# An antibody against an acidic helical face of eIF3m

How does an antibody hold on to helices studded with carboxylates? Aspartate and glutamate are comfortable in water, so a binder that covers them must offer charges or hydrogen bonds in return, while fitting the uncharged surface between them. That is our problem on eukaryotic translation initiation factor 3 subunit M (eIF3m) from Schizosaccharomyces pombe.

Here is the target: DDEQSFAFLLEAVKMDNSTADEAVRELVQRAVNSPKYFFFDDIVTLPPVQQLEQSTLQLLGILSGGMTDDYVSWVAENHAHCQHQKFDEDAIARKMKLLTIASLATQAPNNTLSYGDVAKSLKIDENEVELWIIDVIRAGLVEGRMSQLTKTLSIHRSSY

And here is the starting antibody Fv: VH: EVTLKESGPALVKPTQTLTLTCTFSGFSLSTRGVGVGWIRQPPGKALEWLANIYWNDYKYYNPSLKNRLTISKDTSKNQVVLTMTNMDPVDTATYYCARIYYGSYFDYWGQGTMVTVSS VL: DIQMTQSPSSLSASVGDRVTITCLASQSISSYLAWYQQKPGKAPKLLIYAASSLQSGVPSRFSGSGSGTDYTLTISSLQPEDFATYYCQQSYSTPRTFGGGTKVEIK

HC and LC mark the antibody's heavy and light chains, and numbering runs sequentially along each chain. All structures and binding outcomes here come from computation, not measurement. We compare each mutant with the reference, the best design so far.

In the starting model, HC Arg32 forms salt bridges with target Asp69 and Asp70. Target Glu77 takes hydrogen bonds from HC Asn52 and HC Tyr54 and pairs with LC Arg96, while LC Tyr32 and LC Tyr92 lie against target His79.

## HC CDR2 and the LC loops

We begin with HC T31Y+Y58D, which is predicted to be very harmful. HC Thr31 has no lasting contact, whereas HC Tyr58 rests against target Gln58 and Ile62. The mutant cannot be placed reliably on the target, and we cannot say which substitution is responsible.

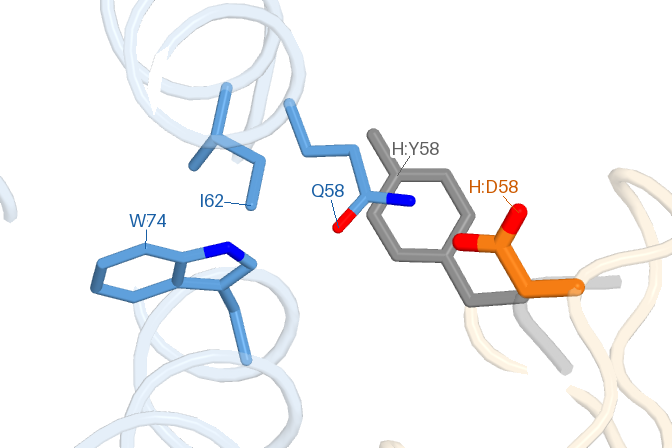
HC Y58D, with the old side chain in gray, the new one in orange, and target Gln58, Ile62 and Trp74 in blue. The close-ups each come from a single predicted structure, whose polar contacts are dashed; some don't hold up in repeat predictions, and the text doesn't count them.

HC Y58D + LC S93R is also expected to hurt badly. The same ring goes, and a long cation replaces LC Ser93, which only grazes target Ala80. Again, no dependable binding arrangement emerges.

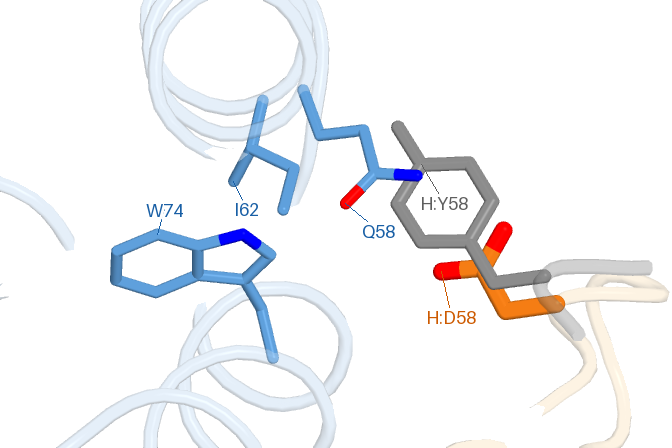
HC Y58D beside target Gln58, Ile62 and Trp74.

HC Y58D + LC T94L is predicted to be beneficial, and becomes the reference. HC Asp58 gives up the tyrosine's packing, and LC Leu94, like the threonine, merely brushes target Glu77. Nearby, HC Trp55 trades packing against target Ser73 for a hydrogen bond to it, which may contribute. Evidently the model can do without HC Tyr58 in some combinations.

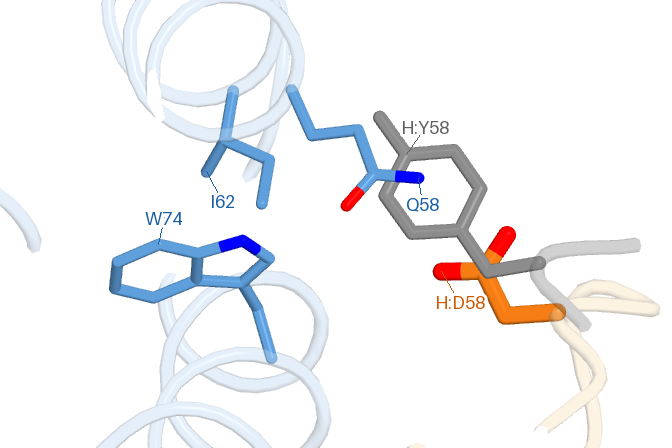
HC Y58D, shown with target Gln58, Ile62 and Trp74.

With LC S53R+L94T, we expect greatly reduced affinity. LC Ser53 has no regular partner, and LC Leu94 hardly reaches target Glu77. The mutant's placement becomes uncertain, and those sparse contacts do not explain why.

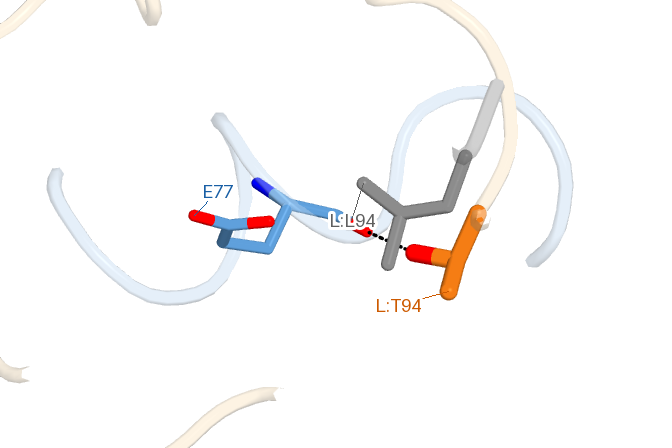
LC L94T next to target Glu77.

LC A50Y+L94T is expected to help. Neither alanine nor tyrosine at LC position 50 holds a target contact, and the restored LC Thr94 still skims target Glu77, so the gain has no visible cause. We carry both substitutions forward, leaving a reference that differs from the start by HC Y58D + LC A50Y.

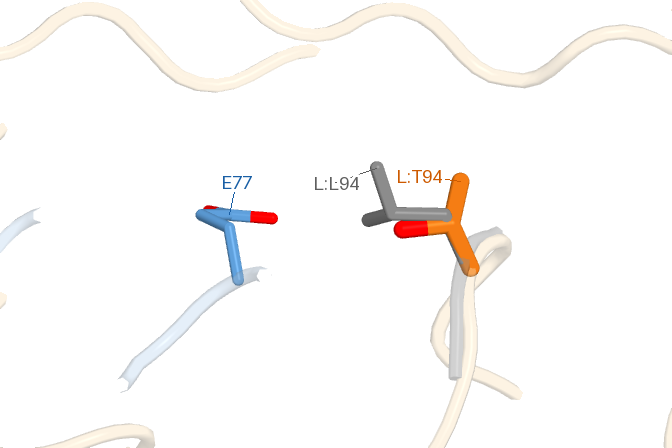
The LC L94T substitution and target Glu77.

## The CDR3 loops and their LC neighbors

LC Y50A+S91H is predicted to be strongly deleterious. LC Ser91 sits just within reach of target Ala76 and His79, and the mutant finds no convincing fit. A ring may be too bulky here, though LC Tyr50 is removed at the same time.

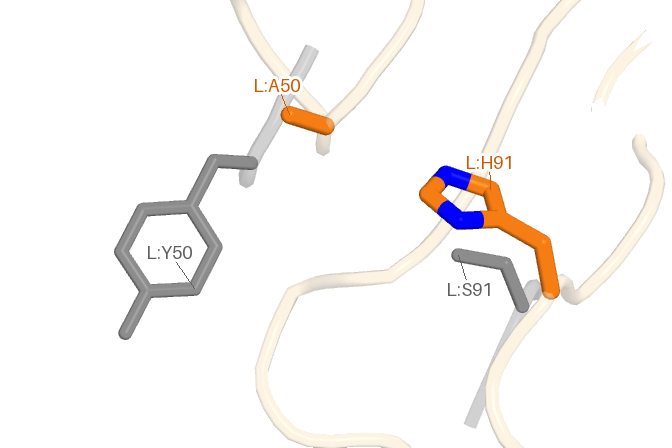
LC S91H and LC Y50A, with no target residue near enough to draw.

For HC S104T + LC Y50A, the prediction is again very harmful. HC Ser104 nestles against target Ala76, hydrogen-bonding to its backbone and to target His79. Threonine keeps the hydroxyl, yet the modelled complex becomes unreliable. Perhaps the added methyl disturbs that close geometry, although it is not tested alone.

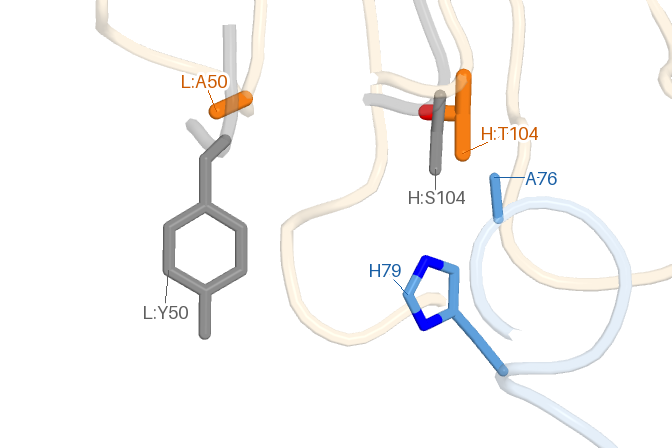
HC S104T and LC Y50A with target Ala76 and His79.

HC Y101D + LC Y50A is predicted to be neutral, so the reference stays. HC Tyr101 has a glancing contact with target Lys123, and aspartate, despite its complementary charge, forms no lasting one. HC Arg32 gains packing against target Met67, while HC Tyr102 loses a hydrogen bond to target Asp69. Notice that removing LC Tyr50 is tolerated here, which casts suspicion on its partner substitutions in the previous two mutants.

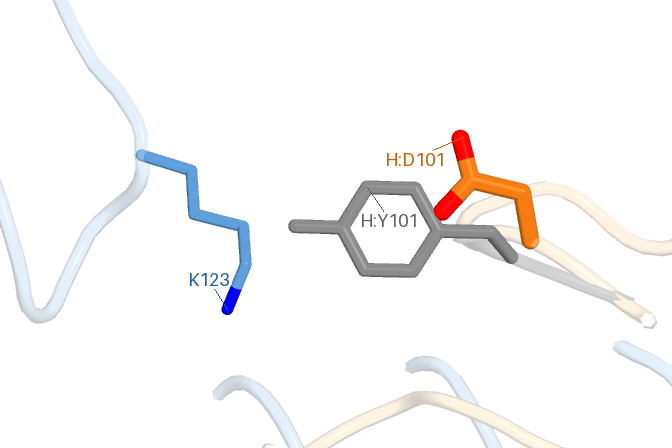
HC Y101D near target Lys123.

LC S30R+Y50A is predicted to be harmless, but brings no gain and is not kept. Where LC Ser30 only brushes target Gln83, arginine lies against it and makes a hydrogen bond. However, LC Tyr92 loses its packing with that glutamine, and HC Tyr102 its bond to target Asp69. The gains and losses may simply cancel.

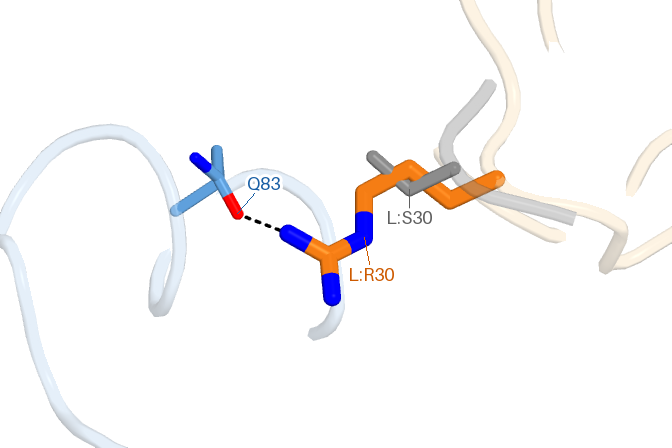
LC S30R alongside target Gln83.

We expect LC Y50A+S91Y to reduce affinity sharply. The light touch of LC Ser91 on target Ala76 and His79 gives way to a complex with no trustworthy orientation. Histidine and tyrosine fare alike, suggesting that this position lacks room for a ring.

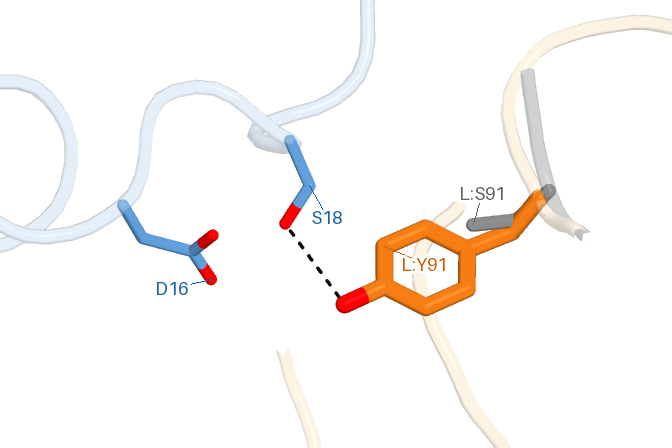
LC S91Y, with the old binder laid onto the new pose and target Asp16 and Ser18 drawn.

## LC CDR2 and the CDR3 loops

LC Y50K, on its own, is predicted to be helpful and enters the reference. Neither side chain engages the target consistently, so direct contacts offer no explanation. Longer-range attraction between lysine and this acidic target is one possibility, though it would not account for the earlier gain with tyrosine.

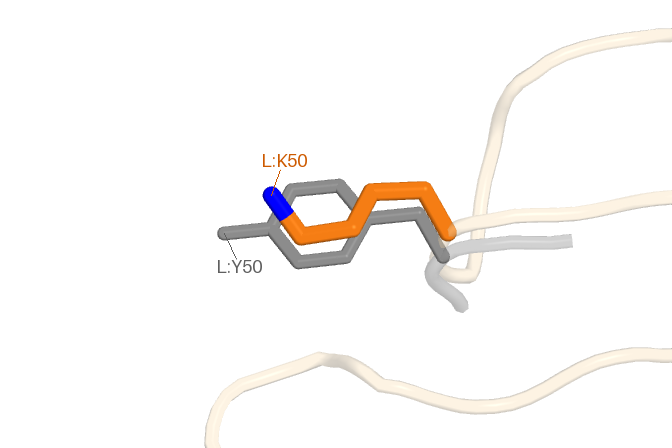
LC Y50K, with no target residue close enough to show.

HC Y102F + LC K50A is expected to hurt severely. HC Tyr102 lies across target Asp69, Val72 and Lys123, whereas the mutant has no well-defined position. The missing hydroxyl may matter, since this tyrosine hydrogen-bonds to target Asp69 in some models, but the favorable LC Lys50 is gone too.

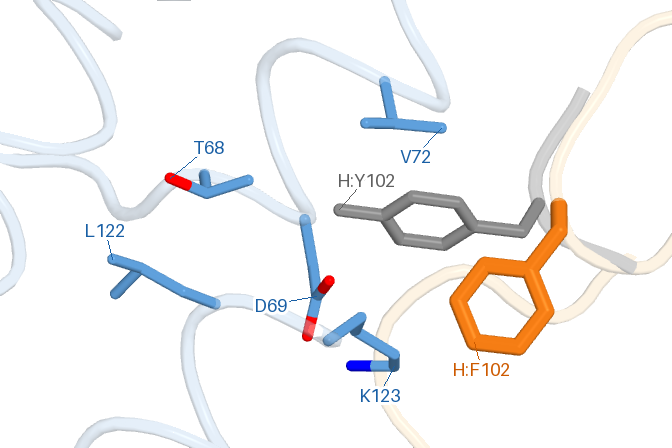
HC Y102F among target Thr68, Asp69, Val72, Leu122 and Lys123.

Next is HC S104N + LC K50A, predicted to be highly deleterious. HC Asn104 presses against target Ala76 and His79 and keeps the hydrogen bond to the histidine, but loses serine's bond to the alanine's backbone. HC Trp55 also slips from hydrogen bonding with target Ser73 to packing. Taken with the threonine result, this suggests a site sized for serine, although both mutants also change LC position 50.

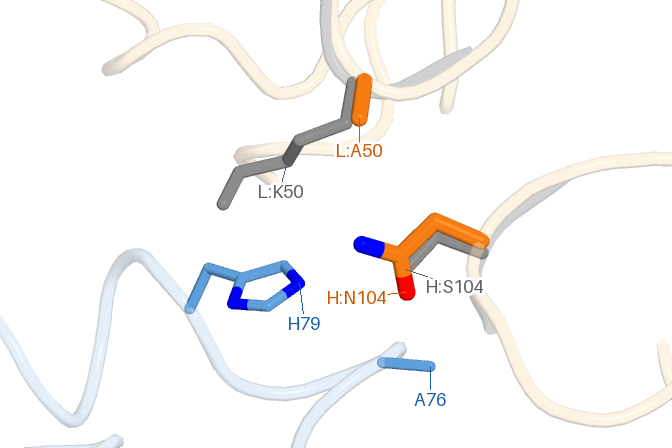
HC S104N and LC K50A with target Ala76 and His79.

HC G103S + LC K50A is expected to enhance affinity, and becomes the reference. Like the glycine, HC Ser103 only grazes target Val72 and Ala76, and LC position 50 still has no stable partner. The contacts leave the gain unexplained, though serine might restrain the loop in a useful shape.

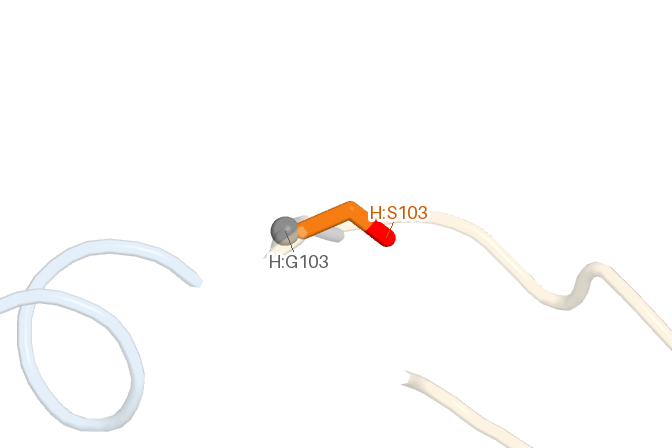
HC G103S, with no target residue within drawing distance.

HC S103G + LC Y92W is predicted to do great harm. LC Tyr92 rests on target His79, Ala80 and Gln83, and its backbone hydrogen-bonds to that of target Ala80. The mutant has no reliable placement. The larger indole may upset this fit, but HC Ser103 is lost as well, so we cannot separate the effects.

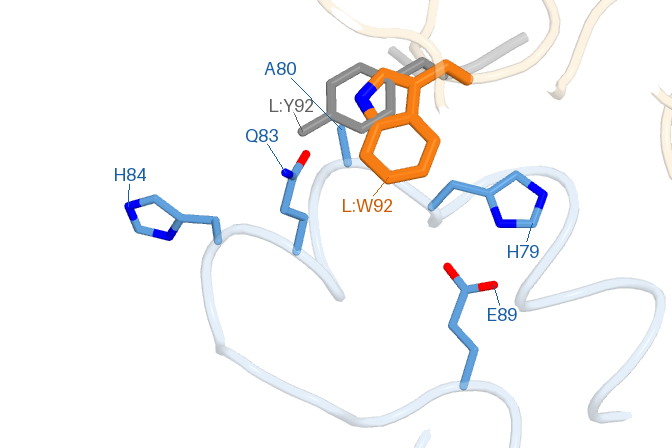
LC Y92W with target His79, Ala80, Gln83, His84 and Glu89.

## The whole interface

The best design overall is this: VH: EVTLKESGPALVKPTQTLTLTCTFSGFSLSTRGVGVGWIRQPPGKALEWLANIYWNDDKYYNPSLKNRLTISKDTSKNQVVLTMTNMDPVDTATYYCARIYYSSYFDYWGQGTMVTVSS VL: DIQMTQSPSSLSASVGDRVTITCLASQSISSYLAWYQQKPGKAPKLLIYAASSLQSGVPSRFSGSGSGTDYTLTISSLQPEDFATYYCQQSYSTPRTFGGGTKVEIK

It differs from the start only by HC Y58D+G103S, since LC positions 50 and 94 are back to their original residues. It is predicted to bind far better than the starting antibody, with a confidently modelled interface. Neither substitution is tested alone, and neither makes a substantial target contact.

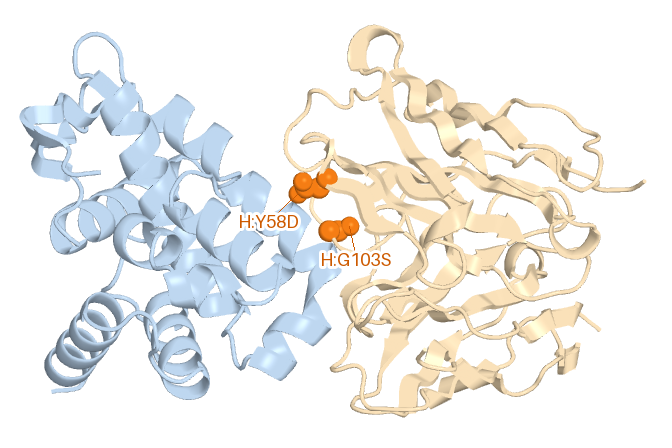
The final complex, with the target in pale blue, the binder in pale orange, and the side chains of HC Y58D+G103S as orange spheres.

So what does this target want? The predictions favor cations and hydrogen-bond donors placed at its carboxylates. HC Arg32 pairs with target Asp69 and Asp70, and HC Tyr102 bonds to target Asp69. HC Asn52, HC Tyr54 and LC Arg96 surround target Glu77, while LC Tyr32 reaches target Glu89.

They also favor aromatic rings along the helices: HC Trp55 over target Asp69 and Asp70 with a hydrogen bond to target Ser73, HC Tyr60 against target Glu77, and LC Tyr32 and LC Tyr92 around target His79. Near target Ala76, the preference is for small side chains, with serine at HC positions 103 and 104 and LC position 91.

The warnings are less certain, because they come from paired substitutions. The predictions argue against enlarging HC Ser104 or LC Ser91, removing the hydroxyl of HC Tyr102, or expanding LC Tyr92 to tryptophan. Nor do they reward arginine at LC positions 30, 53 or 93, so even on this acidic surface, added positive charge is no guarantee of better predicted binding.